The target is a bacterial VOC domain-containing protein.

Target sequence: MPKIVGIGGVFFKAADPVGLAEWYEKHLGIDDLHKSVWQQQAGATIFGPFSENTDYFGRAGQQWMINFRVDDLDGFISSLTASGITVETRTEWDSEVGRFARIHDPEGNPVELWEPTKEQPASDDITSGA

Starting minibinder sequence: SVLYLMAYGAYAYAQILGQGGLSPEERRAVKEVLNAVMKAVRKGRSREEVERVIEELARETPVPAAKELLAMLREAARRL

Predicted starting complex, target first:
Amino acid sequence: MPKIVGIGGVFFKAADPVGLAEWYEKHLGIDDLHKSVWQQQAGATIFGPFSENTDYFGRAGQQWMINFRVDDLDGFISSLTASGITVETRTEWDSEVGRFARIHDPEGNPVELWEPTKEQPASDDITSGA
Amino acid sequence: SVLYLMAYGAYAYAQILGQGGLSPEERRAVKEVLNAVMKAVRKGRSREEVERVIEELARETPVPAAKELLAMLREAARRL
């Protein structure tokens, strides 16, 4: 049986596609497609439709939101803030599933950053082997 | 897997928060049940134990949004 093996791309409209691609590369490390292709690390990807009535994406009419898995949320918060980007955090977002931050790109699109909580070791992954 | 259930938990929680109309107390109750289930998941508890935790929490909480989250988590837990 044929199957989908992954997301090959995320495409969205922009008023300034060149400038927007440069912004994502500069601040989030997402390779600018005019230079190279971004090679992401393996991991779970949520493909999650939300209710049409959700306000989770923020502004009215916003139909989508990209969630990036990050390895060091505090580091990203620090660097983005130093670059003059407003980083939103809320206590209610943090839980046993991870920590989250929200930013907006120069065109107002919401971007969610997620640092998943590490799995509790029932066995140490470094020493468990196979 | 643990990562699957934690990712699903993040999604389910965002869905509940995105409905709107919850008081701060109701949002706290939703997060409390999420955390209790996810602690069991992160510790590698069996599917049966995770389902038992979900059932106990569903009986105990009076908050409809927390019951809704628990129903979503129960469905996902079948995949452990």

All structures and effects on binding described here were computed by a prediction model, and none was measured in a laboratory.

## Mutant 1: G18V and N35G

G18V and N35G together were predicted to be very damaging, and the mutant could not be placed reliably on the target. In the starting binder, Gly18 in helix 1 formed a backbone hydrogen bond with the backbone of target Asp55. Asn35 in helix 2 lay against target Ser95 and Glu96 and hydrogen-bonded to the Glu96 backbone. Valine may have crowded a close approach, while glycine removed a bonding side chain and tends to loosen helices.

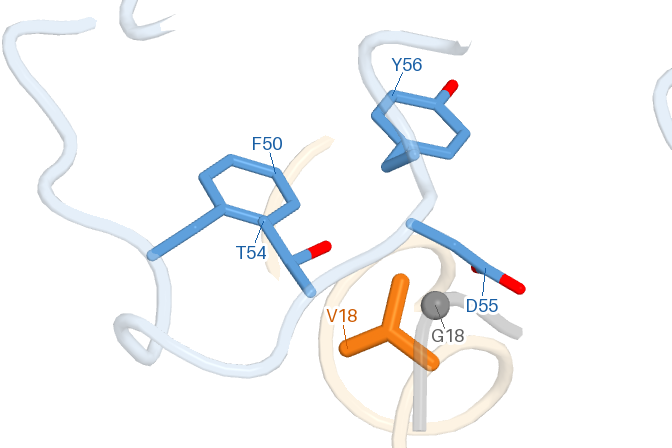
G18V near target Phe50, Thr54, Asp55 and Tyr56, with the old residue in gray, the new one in orange and the target in blue. The close-ups each come from a single predicted structure, whose polar contacts are dashed; only those that persist from model to model count as bonds in the text.

## Mutant 2: A14V, K43E and M72A

With A14V, K43E and M72A, predicted affinity decreased sharply, and no dependable bound structure emerged. Binder Ala14 had rested on target Phe50 and Tyr56, Lys43 had touched target Gln120, and Met72 in helix 4 had no consistent target contact. A branched valine, a negative charge near an acidic surface or weaker packing within the binder could each have contributed.

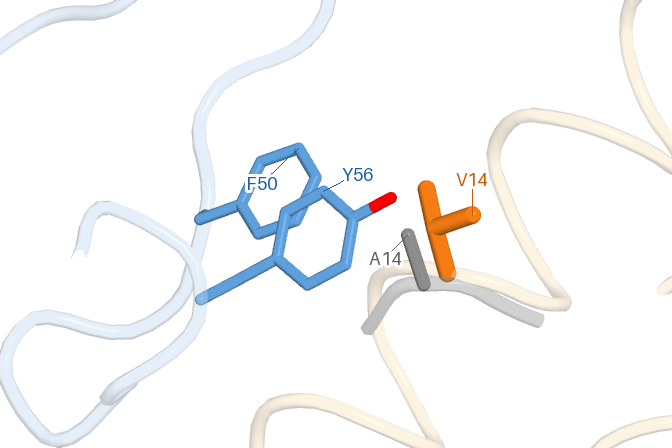
A14V beside target Phe50 and Tyr56.

## Mutant 3: K31Y and R42D

The pair K31Y and R42D was computed to be highly unfavorable, leaving the binding mode uncertain. Both edits removed positive charges from helix 2. Binder Lys31 had hydrogen-bonded to the backbone of target Thr91 and Asp94, while Arg42 had formed a salt bridge with target Glu96 and a hydrogen bond to the Lys118 backbone. Aspartate at position 42 would be expected to repel Glu96, although its effect was not separated from the tyrosine's.

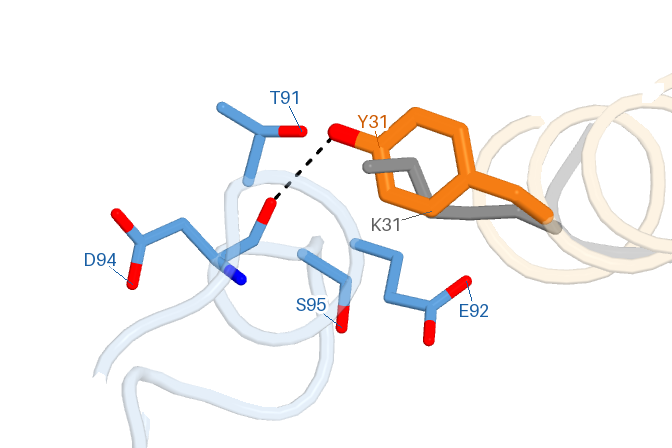
K31Y with target Thr91, Glu92, Asp94 and Ser95.

## Mutant 4: A10W, A14M and K39Q

A10W, A14M and K39Q were predicted to impair binding severely. Binder Ala10 had touched target Val97, and tryptophan also reached Trp93 and Phe100 and hydrogen-bonded to Tyr56. Binder Met14 kept alanine's partners, Phe50 and Tyr56, while Gln39 only grazed target Glu96, which lysine had lain against. The added contacts did not explain the outcome. Extra bulk may have disturbed the seating of helix 1, or the lost charge may have mattered.

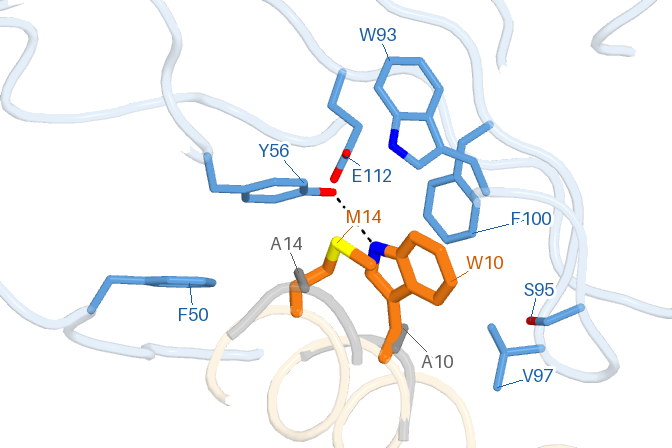
A10W and A14M among target Phe50, Tyr56, Trp93, Val97 and Phe100.

## Mutant 5: L3I and G18A

Predicted affinity decreased with L3I and G18A. Binder Ile3 met target Ala44 just as leucine had. Ala18 touched target Phe50 but lacked glycine's backbone bond to Asp55, and binder Gln15 lost its hydrogen bond to the target's Ser51 backbone. Alongside the earlier valine, this suggested that even a small side chain at position 18 may hold the target loop away, though neither edit was tested alone.

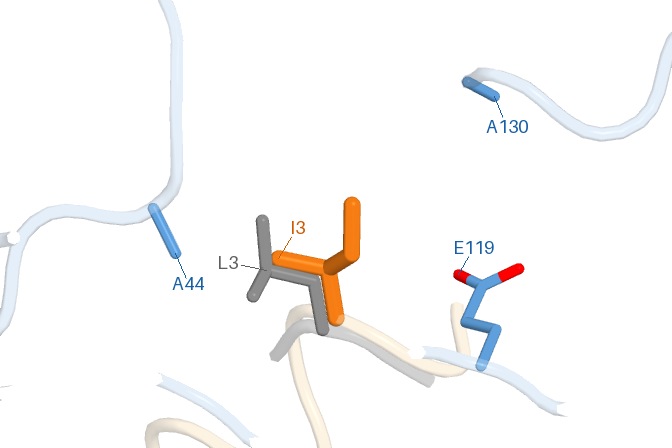
L3I near target Ala44, Glu119 and Ala130.

## Mutant 6: A10Q and Y11V

Combining A10Q with Y11V was predicted to be strongly damaging, and the model found no convincing placement. Binder Tyr11 had spread across target Ile46, Gly48 and Phe50 and hydrogen-bonded to the Pro49 backbone. Valine has neither that reach nor a hydroxyl group. Glutamine at position 10 also brought a polar group to a site facing the target's nonpolar Val97, so both edits were plausible causes.

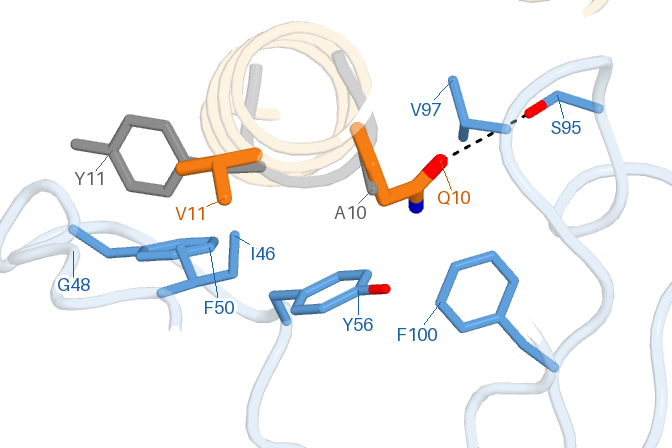
A10Q and Y11V with target Ile46, Gly48, Phe50 and Val97.

## Mutant 7: K31R

K31R alone was computed to be unfavorable. The binder's arginine kept the hydrogen bond to the target's Asp94 backbone but lost the one to Thr91, and it leaned on Glu92 instead of Ser95. Elsewhere, binder Gly18 gained a bond to target Thr54 and Gln15 lost its bond to Ser51. Charge was evidently not enough: lysine's compact amino group probably fitted these backbone oxygens better than arginine's broad, flat tip.

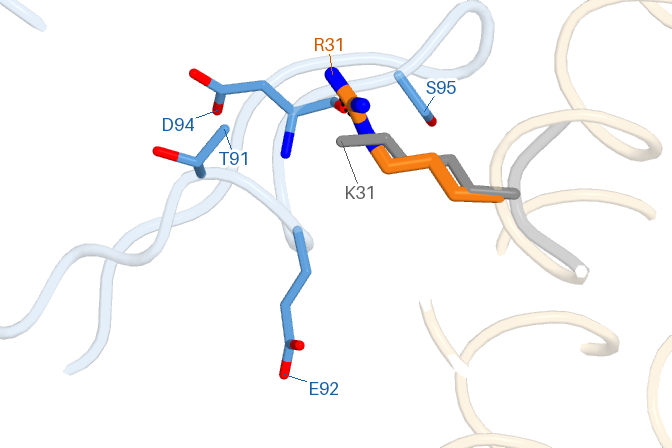
K31R beside target Thr91, Glu92, Asp94 and Ser95.

## Mutant 8: V2S

V2S was predicted to be tolerated, with essentially no change in binding. Near the start of helix 1, valine's contact with target Glu119 became a hydrogen bond from serine, and binder Ala10 also came to touch target Trp114. An exposed hydrogen bond competes with water, which may be why it brought no gain. The starting sequence remained the best design so far.

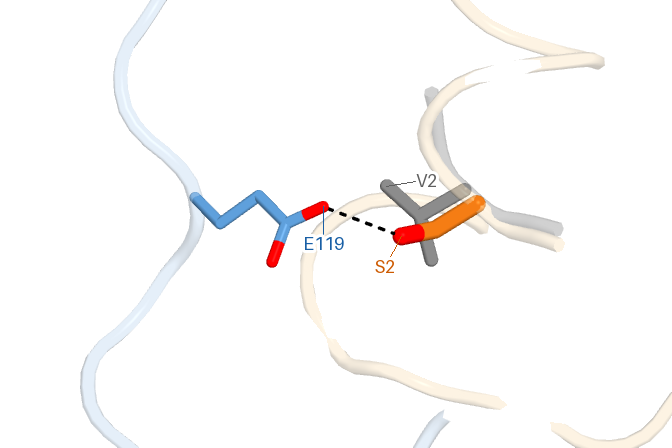
V2S next to target Glu119.

## Mutant 9: A7V, L34Y and N35I

A7V, L34Y and N35I caused a large decrease in predicted affinity, with no trustworthy complex to inspect. Binder Ala7 had sat against target Ile46, and Leu34 had only brushed target Ser95 and Val97. Both replacements added bulk, while isoleucine at position 35 could not reproduce asparagine's side-chain hydrogen bonding to the target's Glu96 backbone. The separate effects could not be resolved.

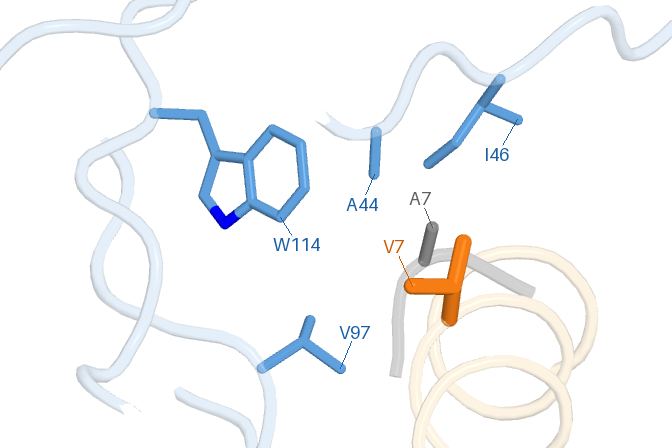
A7V with target Ala44, Ile46, Val97 and Trp114.

## Mutant 10: M6K, A14I and K39R

Together, M6K, A14I and K39R were predicted to impair binding. Binder Lys6 kept methionine's contact with target Val97 and added a hydrogen bond to the Thr117 backbone and a salt bridge with Glu119. Binder Arg39 gained a salt bridge with target Glu96, and Ile14 reached Phe100 as well as Phe50 and Tyr56.

However, binder Gln15 lost its bonds to the backbone of target Pro49 and Ser51, and Arg42 lost its bond to Lys118. The larger residue at position 14 may have shifted the binder enough to offset the new charge pairs.

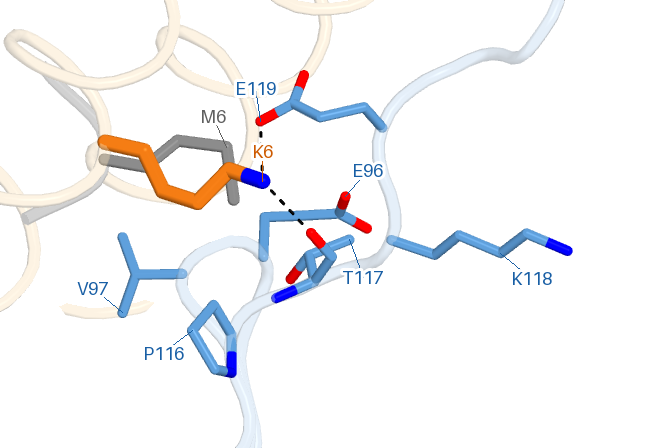
M6K near target Val97, Thr117 and Glu119.

## Mutant 11: A12F

A12F was predicted to be advantageous, and this mutant became the best design so far. Neither alanine nor phenylalanine at this helix 1 position touched the target consistently, and binder Gln15 lost its bonds to the backbone of target Pro49 and Ser51. The contacts therefore did not explain the gain, which may have come from packing within the binder. Those Gln15 bonds appeared to be dispensable.

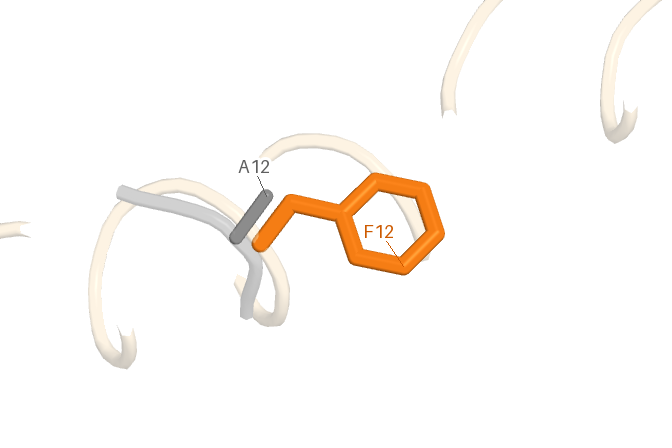
A12F, with no target residue close enough to be drawn.

## Mutant 12: Y4D and K39R

Predicted affinity increased when Y4D and K39R were added, and both were carried forward with A12F. Binder Tyr4 had touched target Ala44, whereas aspartate made no lasting contact. Arg39 kept lysine's contact with target Glu96 and added a salt bridge to it. That charge pair offered a reasonable explanation, but aspartate near the start of a helix can also stabilize it, so neither edit could take sole credit.

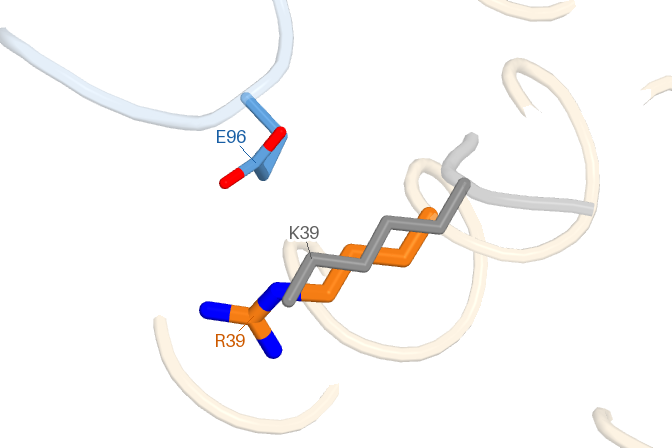
K39R beside target Glu96.

## Mutant 13: A7V and A10I

A7V with A10I was computed to be very unfavorable compared with the best design so far. Binder Val7 touched target Ala44 in addition to Ile46, and Ile10 added target Ile46 and Phe100 to Val97 and Trp114. Further along the helix, binder Leu17 lost contact with target Glu92. As with the other enlargements at these positions, the likely problem was that alanine already filled the space, and bigger side chains displaced helix 1.

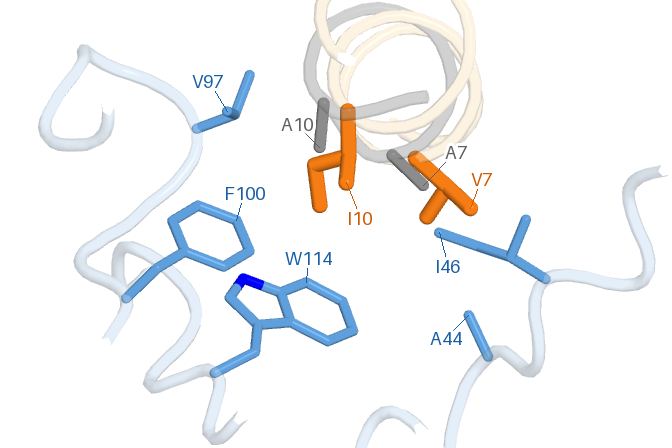
A7V and A10I among target Ala44, Ile46, Val97, Phe100 and Trp114.

## Mutant 14: M6K, M38I and K43R

M6K, M38I and K43R were predicted to improve binding, and all three joined the best design so far. Binder Lys6 again kept the contact with target Val97 while gaining a hydrogen bond to the Thr117 backbone and a salt bridge with Glu119. Lysine suits such a site because its nonpolar stem ends in a charged tip. Binder Ile38 retained methionine's contacts with target Glu96 and Val97, and Arg43, like lysine, only skimmed Gln120.

The individual contributions were not isolated. However, M6K and K39R were now both in an improved design, which pointed to A14I as the likely liability in mutant 10.

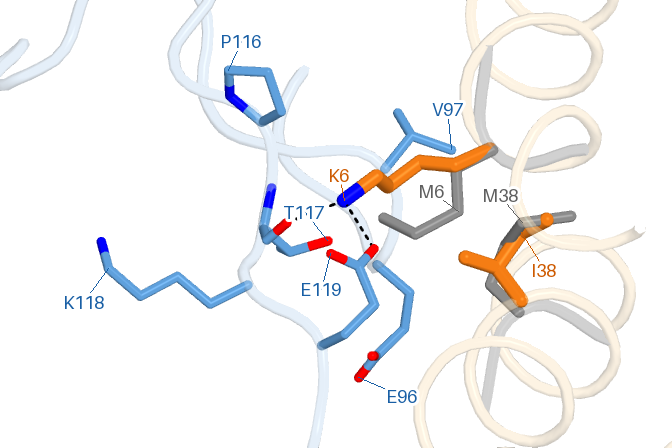
M6K and M38I with target Glu96, Val97, Thr117 and Glu119.

## Mutant 15: N35F

N35F on its own was predicted to be severely damaging, and the binder no longer had a well-defined position on the target. Binder Asn35 had fitted against target Ser95 and Glu96 and bonded to the Glu96 backbone. Phenylalanine is much larger and its ring cannot donate that bond, so both shape and lost polarity may have counted.

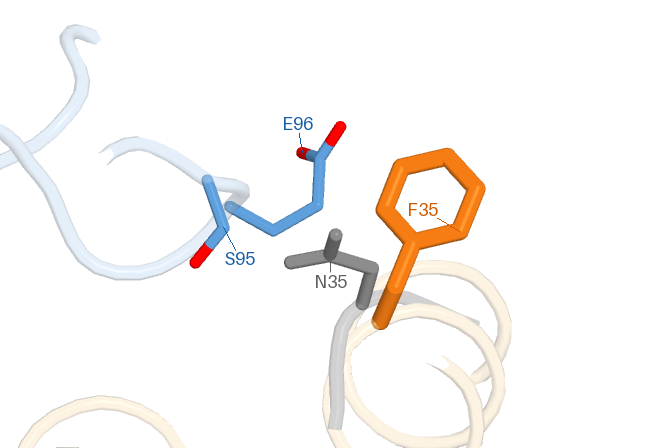
N35F next to target Ser95 and Glu96.

## Mutant 16: L3Q

L3Q left predicted affinity about the same and was not kept. Binder Leu3 by now lay against target Glu119, and glutamine did likewise, although the salt bridge from binder Lys6 to Glu119 disappeared. This edge of the interface seemed to accept polar and nonpolar residues alike, and that salt bridge did not appear essential.

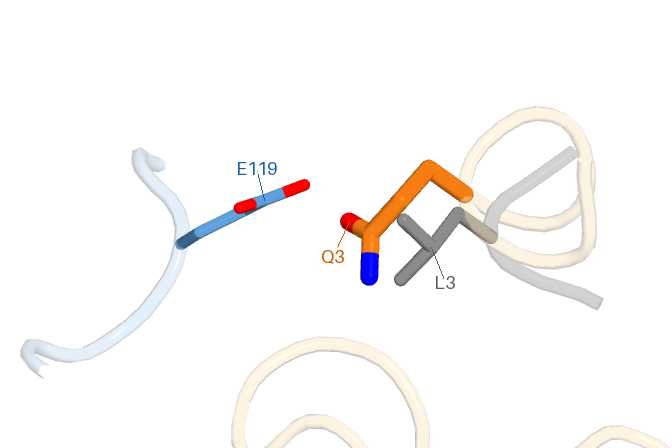
L3Q beside target Glu119.

## Mutant 17: Q15L and R42W

Q15L and R42W were predicted to impair binding greatly. Binder Leu15 touched target Phe50 as glutamine had. Trp42 lay against target Glu96, Thr117 and Gln120 but lost arginine's salt bridge with Glu96 and its hydrogen bonds to the Lys118 and Gln120 backbone. Binder Leu3 and Lys6 also lost their contacts with target Glu119. Losing this polar network was the likelier cause, though Q15L could not be excluded.

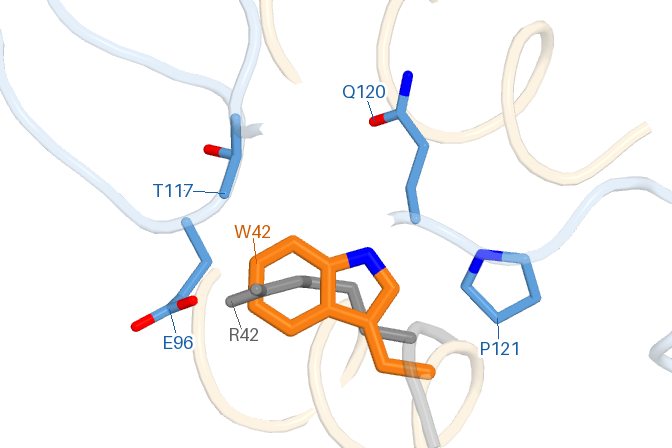
R42W near target Glu96, Thr117, Gln120 and Pro121, with the old binder laid onto the new pose.

## Mutant 18: R43K

The reversion R43K was computed to be neutral, and arginine was retained. Both binder side chains made only glancing contact with target Gln120, and lysine also grazed Asp125. This suggested that the predicted gain in mutant 14 had come mainly from M6K, M38I or both.

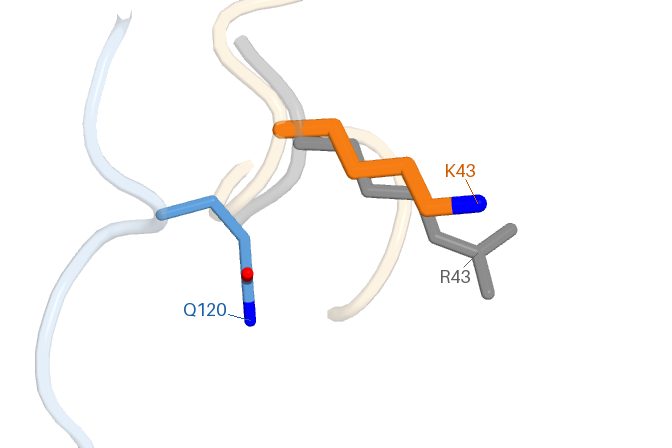
R43K next to target Gln120.

## Mutant 19: N35Q

With N35Q, predicted affinity decreased steeply. The binder's glutamine kept the contacts with target Ser95 and Glu96, including the backbone hydrogen bond, but binder Arg42 lost its backbone bond to target Gln120. The local contacts alone did not account for so large an effect. One extra methylene group may have shifted helix 2, implying that position 35 needed asparagine's length as well as its amide.

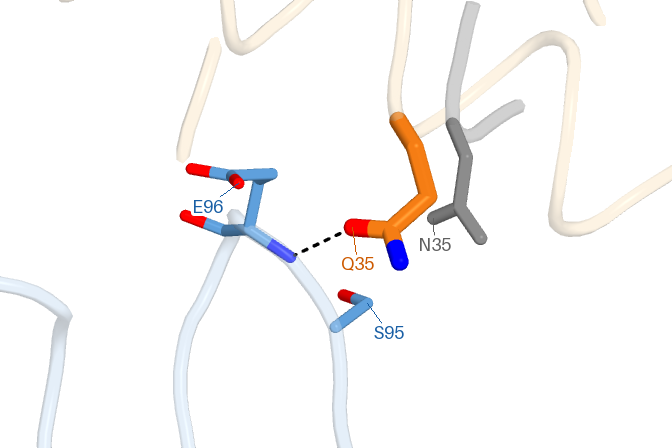
N35Q beside target Ser95 and Glu96.

## What the predictions favor

The best design overall was mutant 14, which carried Y4D, M6K, A12F, M38I, K39R and K43R. It was predicted to bind far better than the starting design, with a confidently modelled interface.

Final sequence: SVLDLKAYGAYFYAQILGQGGLSPEERRAVKEVLNAVIRAVRRGRSREEVERVIEELARETPVPAAKELLAMLREAARRL

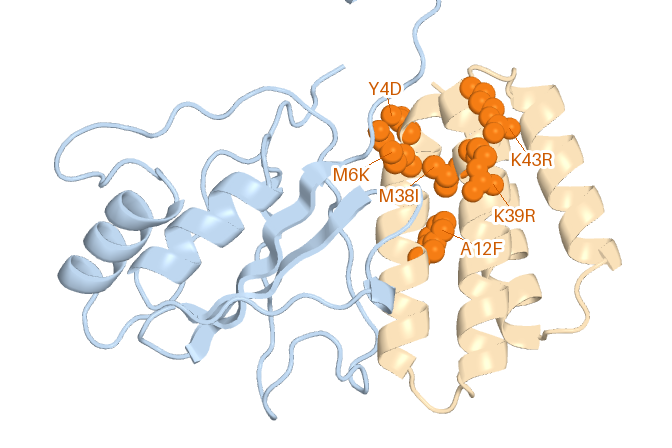
The whole final complex, with the target in pale blue, the binder in pale orange and the side chains that differ from the start as orange spheres.

On binder helix 1, the predictions favored a close fit to the target's nonpolar patch around Ile46, Phe50, Tyr56 and Val97. That meant alanine at positions 7, 10 and 14, tyrosine at 11, and glycine at 18 against the Asp55 backbone, although the evidence came from combined edits. Lysine suited position 6, between target Val97 and Glu119, and phenylalanine was favored at 12 without a steady target contact.

On helix 2, they favored precise polar partners for the target's acidic stretch from Thr91 to Glu96. Single edits supported lysine at binder position 31 and asparagine at 35. The best design also placed Arg27 against target Glu92, Arg39 and Arg42 against Glu96, and nonpolar Leu34 and Ile38 against Val97. Binder positions 2, 3 and 43 tolerated the single edits tried.

The predictions argued against enlarging the small residues on the binding face of helix 1, even when this added contacts, and against removing the positive charges facing target Glu96. They also disfavored replacing binder Lys31 or Asn35, even with their closest chemical relatives.